The target is a DUF3297 family protein from Roseateles.

Target sequence: MSDTAAKPELPDHLSVDPRSPHYNAAVVEFDIGIRFNDKERFDVEEYCLSEGWIKVPVGRKVDRQGRPLTIKLKGKVEAFYK

Starting nanobody, with residues numbered sequentially along the chain shown, as in the target: QVQLQESGGGLVQAGGSLRLSCAASGSTGEFGYMGWYRQAPGKQREFVAISYGGVTSYAGSVKGRFTISRDNAKNTVYLQMNSLEPEDTAVYYCNVMRTLKLYWGQGTQVTVSA

Computed backbone of the complex, before any changes:
């Protein structure tokens, strides 16, 4: 059957940033997929299912700390374990 | 479980060139972005270049001299560094993001002598 702990239920709101209140170490140790408007994206840094948005990097801008800036995209969001 | 392996650092004279490579292994599938950062002694880590969705962006100090590229078949990102200057001396770090996970390489030293 299972050889270790079962995967936790995916949260409504999850962030890649360990300093965020929405970070969840137990969840992010697994590979997670996100579909946005029925298309899988690979650049999601944060999502919220109930509010229907994802945050993705803009790609050509960084903050003063060298981290890619993100933008919020509103739409249909699905999260799943791969 | 993504593992990053950087290579291509070393010692070079001012005006010279180096090509850094960073291969991602241990995972199949697409990455969100791949990029390069650097940290000089006594300074904070700073952005160098990023490749995301066919778009590239560069720090102003390296624009025109450095070129980022990626080979998606090999899950590898490159940094071609031309016209190197002593102020480019730093540890260069590969950074990749796959959905809700960030991965950092161990860094490769680049030293540019006058």
């Amino acid at each position: 059957m299972s050889d270790t702990a079962a995967k936790p239920e995916l949260p409504d709101h999850l962030s890649v940033d360990p300093r965020s209140p929405h970070y969840n170490a137990a969840v992010v140790e697994f590979d997670i997929g996100i579909r946005f408007n029925d298309k899988e994206r690979f650049d999601v840094e944060e999502y919220c299912l109930s509010e229907g948005w994802i945050k993705v990097p803009v790609g050509r801008k960084v903050d003063r700390q060298g981290r890619p800036l993100t933008i919020k995209l509103k739409g249909k969001v699905e999260a799943f374990y791969k | 479980q993504v593992q990053l392996q950087e290579s291509g650092g070393g010692l070079v004279q001012a005006g010279g060139s180096l090509r850094l490579s960073c291969a991602a292994s241990g995972s199949t599938g697409e990455f969100g972005y791949m990029g390069w950062y650097r940290q000089a002694p006594g300074k904070q880590r700073e952005f160098v270049a990023i490749s995301y969705g066919g778009v590239t962006s560069y720090a102003g100090s390296v624009k025109g001299r450095f070129t980022i590229s990626r080979d998606n078949a090999k899950n590898t990102v490159y940094l071609q560094m031309n016209s190197l200057e002593p102020e480019d001396t730093a540890v260069y770090y590969c950074n990749v993001m796959r959905t809700l996970k960030l991965y950092w390489g161990q860094g490769t030293q680049v030293t540019v002598s006058a």

The structures and binding effects described here are all computed; they are plausible, but nobody has measured them.

Within the binder, the p.Gly32Asn change was predicted to decrease its affinity for the target. Gly32 sits in CDR1, the first of the three binding loops, where its backbone hydrogen-bonded with the backbone of the target's Phe42. With Asn32, the model could not place the residue reliably. Asparagine adds a polar side chain where there had been none, and that may have suited the spot beside Phe42 poorly. The starting nanobody remained the reference.

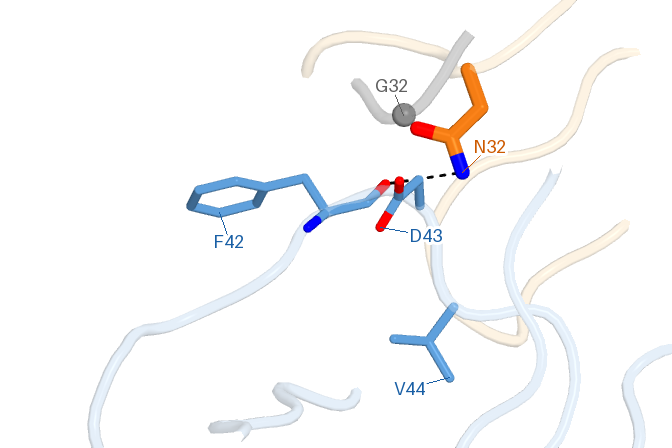
Close-up of p.Gly32Asn, with the old side chain in gray, the new one in orange, and the target's Phe42, Asp43 and Val44 in blue. Throughout, dashed lines are the polar contacts of just the one model drawn; the text goes by what most predictions agree on, which may be fewer bonds.

Probably, p.Gly32Lys leaves the binder binding the target less tightly. This design put a long, positively charged side chain at the same CDR1 position, again with no dependable placement. The target's Asp43 carries the opposite charge and lies next to Phe42, but any attraction was apparently not enough to make up for the added bulk. The reference did not change.

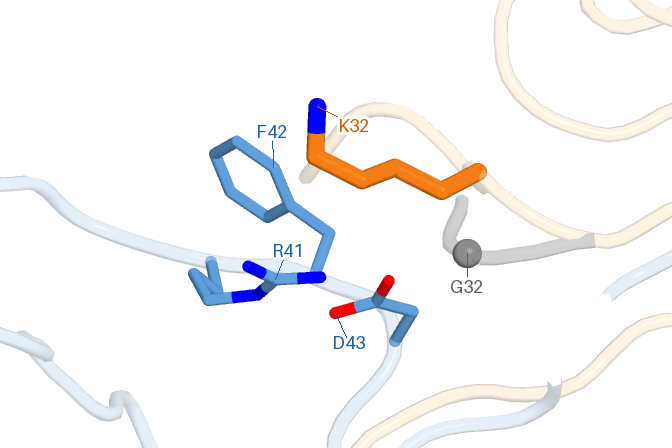
Close-up of p.Gly32Lys laid onto the earlier design's pose, with the target's Arg41, Phe42 and Asp43.

So here's the deal with the p.Tyr33Arg variant: it was predicted to bind the target far better. Tyr33, also in CDR1, had rested its ring against the target's Pro57 and Pro68. Arg33 kept the contact with Pro68 and formed a salt bridge, a pairing of opposite charges, with the target's Glu45. That pairing is the likeliest reason for the large gain, since tyrosine has no charge to offer Glu45. Nearby, the side chain of binder Tyr52 also picked up a hydrogen bond to the backbone of Gly59. This design became the new reference.

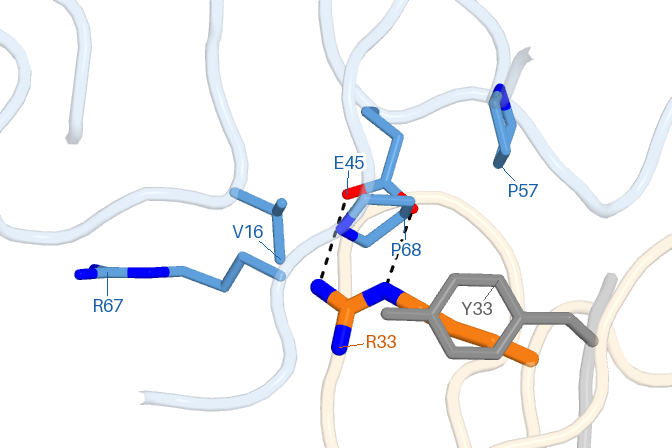
Close-up of p.Tyr33Arg, with the target's Val16, Glu45, Pro57, Arg67 and Pro68.

p.Arg33Tyr, p.Val55Ser and p.Ser57Asn together — call: predicted far worse. The first replacement restored the original tyrosine in CDR1; the other two fell in CDR2, the second loop. Tyr33 went back to Pro57 and Pro68, and the salt bridge with Glu45 disappeared. Val55 had touched the target's Arg60, whereas Ser55 touched Gly59. Asn57 kept serine's side-chain hydrogen bond to the backbone of Arg60 but lost contact with Val62. Losing the charge pair probably mattered most, given what the opposite replacement had done, though three changes came together. The reference kept its Arg33.

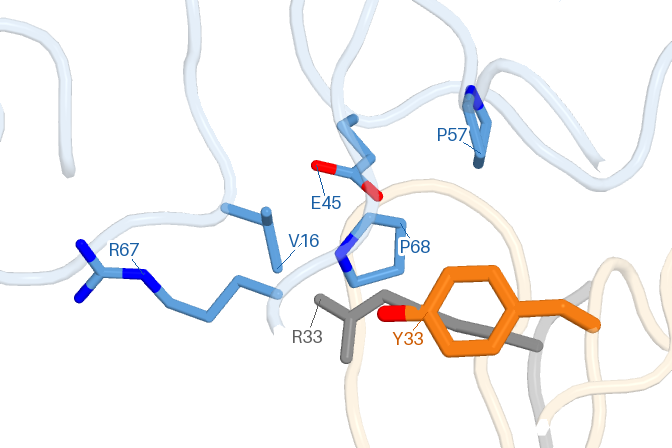
Close-up of p.Arg33Tyr, with the target's Val16, Glu45, Pro57, Arg67 and Pro68.

Within the binder, the p.Ser57Asn change, made alone, was predicted not to alter its affinity for the target. Ser57 in CDR2 used its side chain to hydrogen-bond to the backbone of the target's Arg60 and also touched Val62. Asn57 did both as well. Both side chains are small and polar, which fits the even result. The replacement was not carried forward.

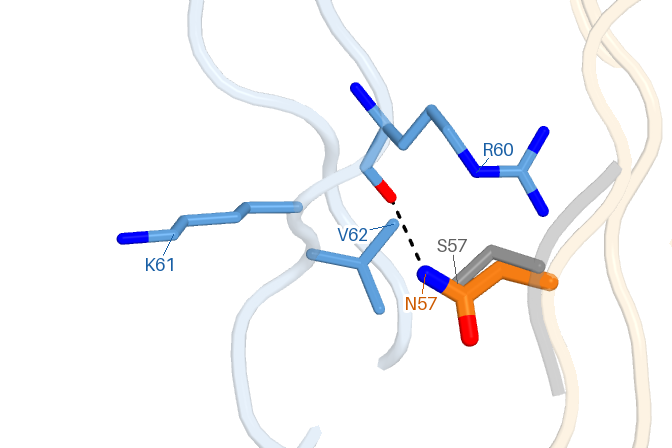
Close-up of p.Ser57Asn, with the target's Arg60, Lys61 and Val62.

Probably, p.Glu30Ser, p.Arg33Ile and p.Tyr52Phe together leave the binder binding the target far less tightly. In the reference, CDR1's Glu30 lay against the target's Phe42, Arg33 paired with Glu45, and CDR2's Tyr52 touched Pro57 and Pro68 while hydrogen-bonding to the backbone of Gly59. None of the three new residues could be placed with confidence. Isoleucine cannot pair with Glu45, and phenylalanine lacks the hydroxyl that tyrosine used for its hydrogen bond, so both losses may have contributed. The design does not separate them, and the reference stood.

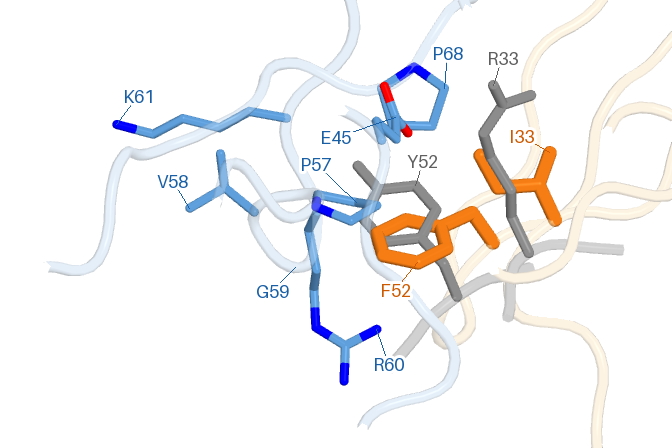
Close-up of p.Tyr52Phe and p.Arg33Ile, with the target's Glu45, Pro57, Val58, Gly59, Arg60, Lys61 and Pro68.

So here's the deal with the p.Gly32Asn, p.Arg33Lys and p.Thr99Lys variant: it was predicted to bind the target far worse. Thr99 belongs to CDR3, the third loop. It sat against the target's Gly33 and Ile34, its side chain hydrogen-bonded to the backbone of Arg41, and its own backbone bonded with that of Phe42. The model gave no trustworthy position for any of the new residues. Lysine at 99 would bring a charge close to greasy Ile34, one possible cause among three. Lys33 kept arginine's positive charge, yet no pairing with Glu45 could be confirmed. The reference was unchanged.

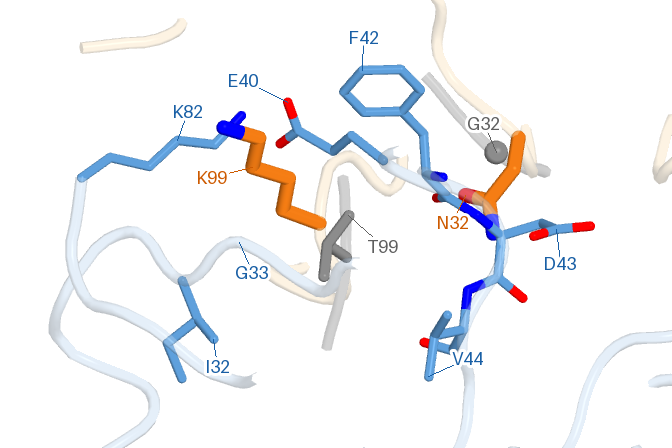
Close-up of p.Thr99Lys and p.Gly32Asn laid onto the earlier design's pose, with the target's Ile32, Gly33, Glu40, Phe42, Asp43, Val44 and Lys82.

p.Arg98Glu — call: predicted worse. Arg98 in CDR3 lay near the target's Lys82, which has the same charge, so a negative residue might look like an improvement. Glu98 formed no salt bridge with Lys82, however, and only grazed Phe42. Two contacts elsewhere also went: binder Phe47 with Gln65, and Ser57 with Val62. These small shifts don't fully explain the result. Arg98 stayed in the reference.

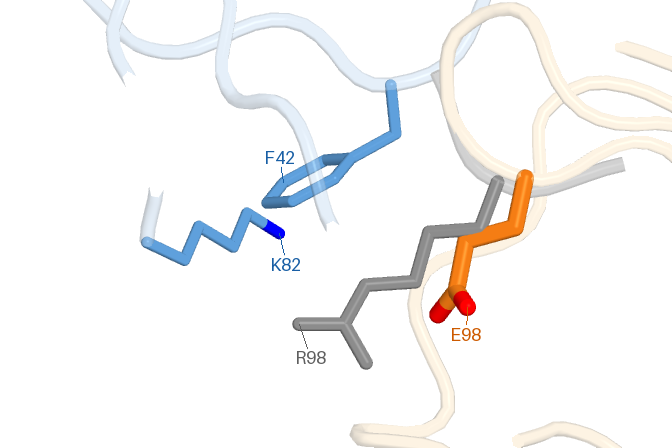
Close-up of p.Arg98Glu, with the target's Phe42 and Lys82.

Within the binder, the combined p.Gly29Val, p.Phe31Tyr and p.Met97Leu change was predicted not to alter its affinity for the target. Position 29 in CDR1 had no steady contact before or after. Tyr31 settled against the target's Phe42, which Phe31 had only brushed. In CDR3, Met97 had touched Asp43 and Glu45, while Leu97 touched Val16 and Glu45. Gains around Tyr52 were offset by contacts lost at Glu30, Thr99 and Leu102. Like had largely replaced like, which may be why little moved. The reference stayed put.

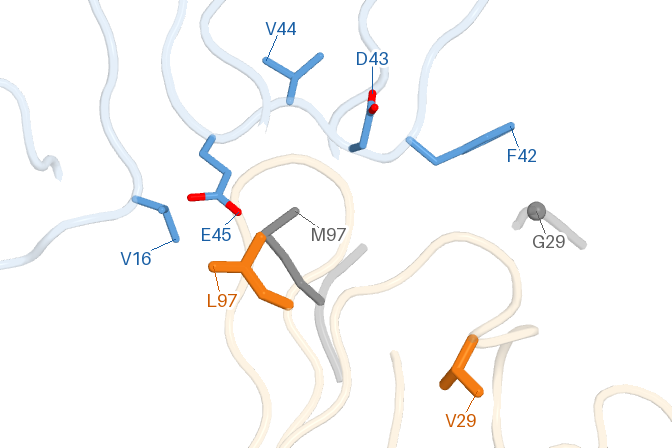
Close-up of p.Met97Leu and p.Gly29Val, with the target's Val16, Phe42, Asp43, Val44 and Glu45.

Probably, p.Arg33Asn, p.Tyr52Arg and p.Leu102Asp together leave the binder binding the target far less tightly. Asn33 made only light contact with the target's Glu45, Pro57 and Pro68, and the salt bridge was gone. Arg52 still hydrogen-bonded to the backbone of Gly59 and touched Pro57, but left Pro68. In CDR3, Leu102 had rested on Val16; Asp102 gave that up for a salt bridge with Arg67. The new charge pair evidently didn't compensate, perhaps because the one at Glu45 had been lost. The reference was kept.

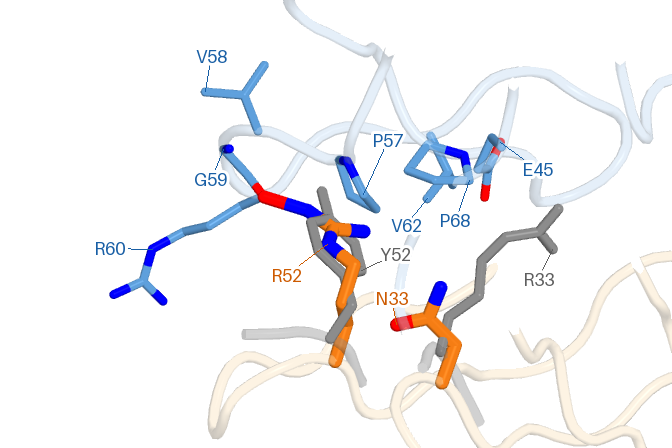
Close-up of p.Tyr52Arg and p.Arg33Asn, with the target's Glu45, Pro57, Val58, Gly59, Arg60, Val62 and Pro68.

So here's the deal with the p.Glu30Tyr, p.Gly32Ile and p.Tyr103Glu variant: it was predicted to bind the target far worse. Glu30 had touched the target's Phe42, Gly32 had lightly met Phe42 and Asp43, and Tyr103 in CDR3 had hydrogen-bonded to Asp31 through its side chain. All three replacements lacked a reliable placement. Glu103 would set a negative charge near negative Asp31, which may have hurt, though the bulkier residues at 30 and 32 can't be ruled out. The reference held.

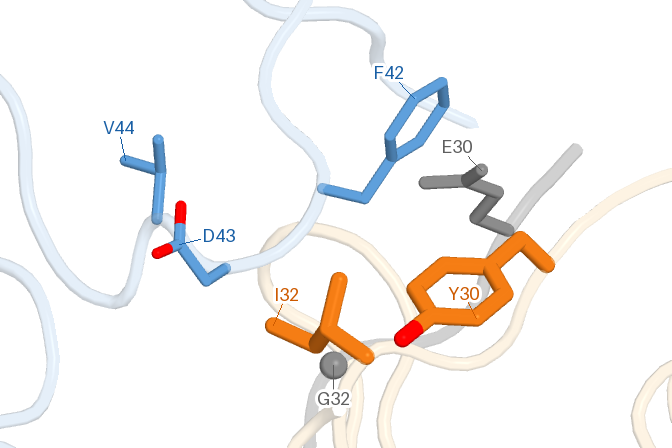
Close-up of p.Gly32Ile and p.Glu30Tyr, with the target's Phe42, Asp43 and Val44.

p.Leu100Tyr — call: predicted far worse. Leu100, in CDR3, filled a mostly greasy patch of the target formed by Leu14, Ser15, Val16, Ile34, Glu45 and Tyr47, and its backbone hydrogen-bonded with that of Val44. Tyr100 touched even more residues, including Val28 and Ile32, but the backbone bond was lost. More contact did not mean a better prediction here; a larger, partly polar side chain probably disturbed a spot that leucine suited. Leu100 stayed in the reference.

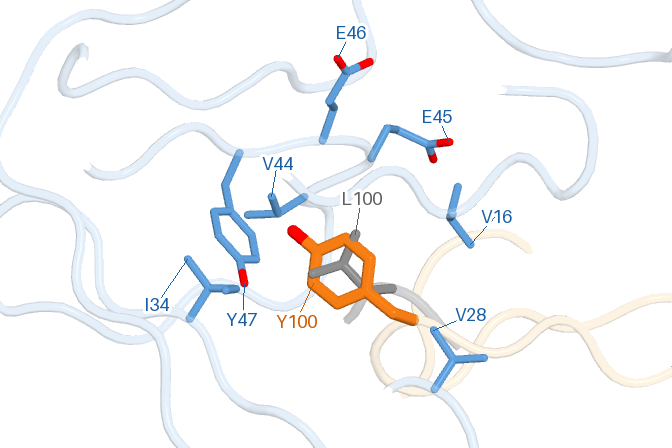
Close-up of p.Leu100Tyr, with the target's Val16, Val28, Ile34, Val44, Glu45, Glu46 and Tyr47.

Within the binder, the p.Gly32Arg change was predicted to decrease its affinity for the target. Arg32 made firmer contact with the target's Phe42 and Asp43 than glycine had. Meanwhile, Glu30 came away from Phe42 and Met97 from Asp43. The bulky newcomer may have displaced its neighbors, costing more than it added. The reference kept glycine.

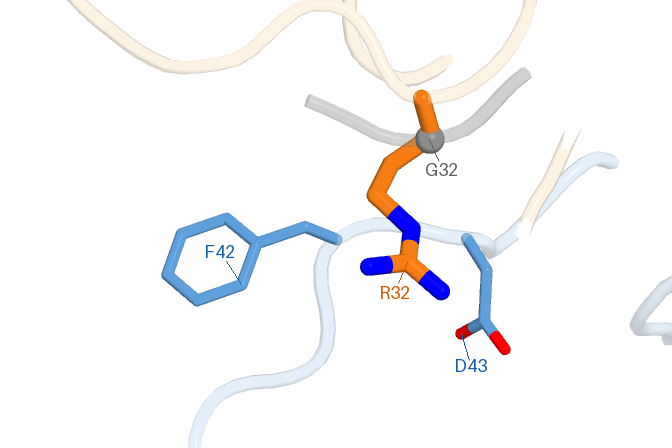
Close-up of p.Gly32Arg, with the target's Phe42 and Asp43.

Probably, p.Gly32Asp, p.Arg98Lys and p.Leu100Phe together leave the binder binding the target far less tightly. No new residue had a dependable position, so the contacts can't say which did the damage. Asp32 would add a negative charge near the target's Asp43, and Phe100 would put a bulkier ring where leucine had fitted; either could plausibly contribute. Lys98 kept the positive charge of arginine. The reference survived intact.

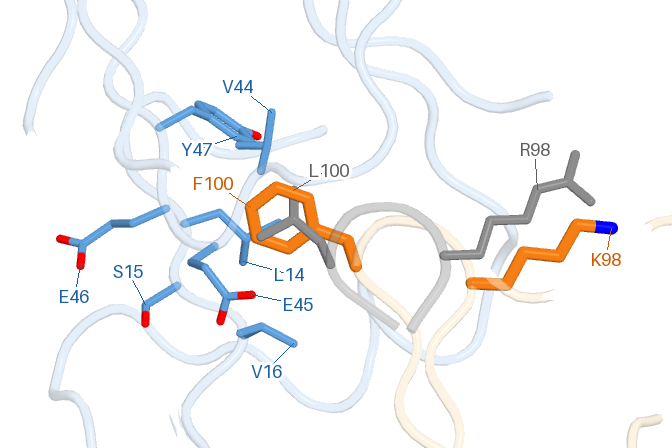
Close-up of p.Leu100Phe and p.Arg98Lys, with the target's Leu14, Ser15, Val16, Val44, Glu45, Glu46 and Tyr47.

So here's the deal with the p.Glu30Gln, p.Val55Thr and p.Leu100Tyr variant: it was predicted to bind the target worse. Gln30 still touched the target's Phe42, and Thr55 still touched Arg60. Tyr100 again contacted much of the greasy patch but again lacked the backbone hydrogen bond with Val44. The side chain of binder Lys101 also lost its bond to the backbone of Glu29. Tyrosine at 100 is the likely culprit, as it was also unfavorable alone. Nothing was carried forward.

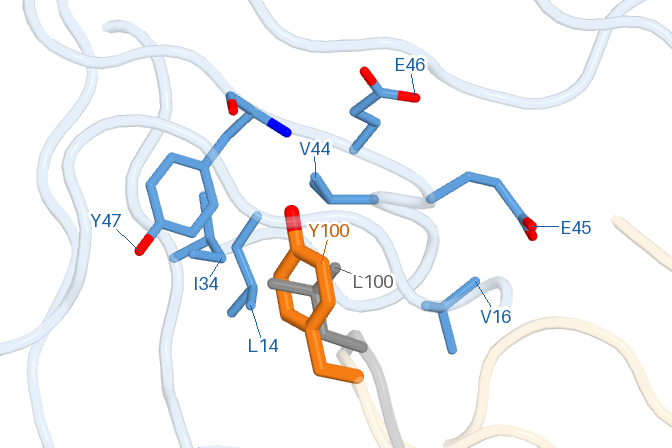
Close-up of p.Leu100Tyr, with the target's Leu14, Val16, Ile34, Val44, Glu45, Glu46 and Tyr47.

p.Glu30Arg, p.Gly32Ala and p.Val55Tyr together — call: predicted better. Arg30 had no steady contact, whereas Glu30 had touched the target's Phe42. Ala32, barely larger than glycine, rested against Asp43. Tyr55 covered both Gly59 and Arg60, where valine had reached only Arg60, and neighboring Tyr52 gained contacts with Arg60 and Val62. The broader aromatic surface at 55 may have helped, but no design tested it alone. All three replacements entered the new reference.

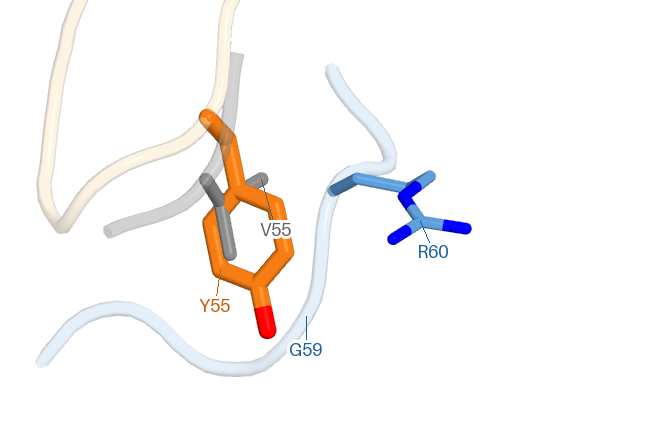
Close-up of p.Val55Tyr, with the target's Gly59 and Arg60.

Within the binder, the combined p.Ser57Asn, p.Leu102Glu and p.Tyr103His change was predicted to increase its affinity for the target. Asn57 hydrogen-bonded through its side chain to the backbone of the target's Arg60 and stayed on Val62. Glu102 kept leucine's contact with Val16 and added a salt bridge with Arg67. His103 had no steady contact; Tyr103 had only skimmed Asp31. The new charge pair is a reasonable explanation, particularly as p.Ser57Asn had been neutral alone in an earlier reference, but the three were not separated. This design became the reference.

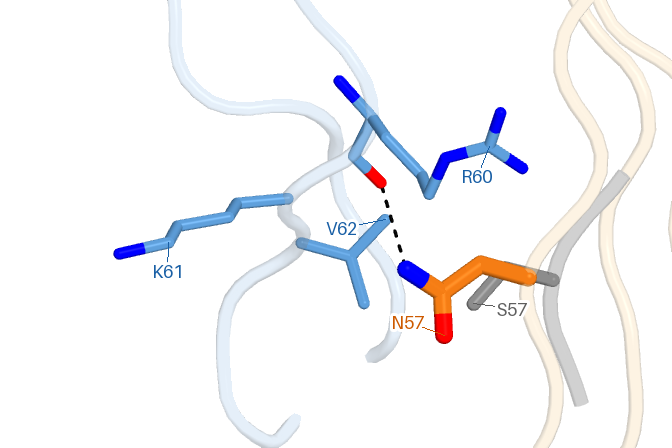
Close-up of p.Ser57Asn, with the target's Arg60, Lys61 and Val62.

That design finished as the overall best, predicted to bind far better than the starting nanobody. It carries p.Glu30Arg, p.Gly32Ala, p.Tyr33Arg, p.Val55Tyr, p.Ser57Asn, p.Leu102Glu and p.Tyr103His.

Final sequence: QVQLQESGGGLVQAGGSLRLSCAASGSTGRFARMGWYRQAPGKQREFVAISYGGYTNYAGSVKGRFTISRDNAKNTVYLQMNSLEPEDTAVYYCNVMRTLKEHWGQGTQVTVSA

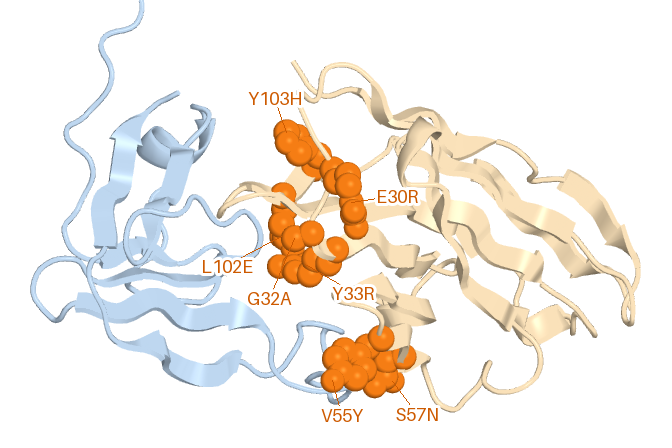
The whole final complex, with the target in pale blue, the binder in pale orange, and the side chains that differ from the start as orange spheres.

What does this target want from a binder? The predictions favor, above all, a positive charge facing Glu45. Arginine at binder position 33 supplied it, and every design that replaced that arginine fared far worse, though always alongside other changes. Lysine was among those replacements, so charge alone may not be enough.

Position 100 favors leucine against the greasy patch around Leu14, Val16, Ile34 and Tyr47. Tyrosine was unfavorable alone, and phenylalanine appeared in a poor combination, so larger rings look best avoided. Position 32 favors something tiny: asparagine, lysine and arginine each lowered the prediction alone, while alanine was accepted within a successful trio.

Around Gly59 and Arg60, the predictions favor tyrosine at 52 and 55 and a small polar residue at 57, where serine and asparagine performed alike when compared directly. The evidence for 52 and 55 comes only from combinations. At 102, glutamate looks promising because it can reach Arg67 while keeping Val16; aspartate made the same charge pair but lost Val16, in a design with other problems. Threonine at 99 and arginine at 98 are sensible to keep, the latter even though Lys82 is close by. Position 97 seems relaxed about methionine or leucine, and position 30 remains unsettled.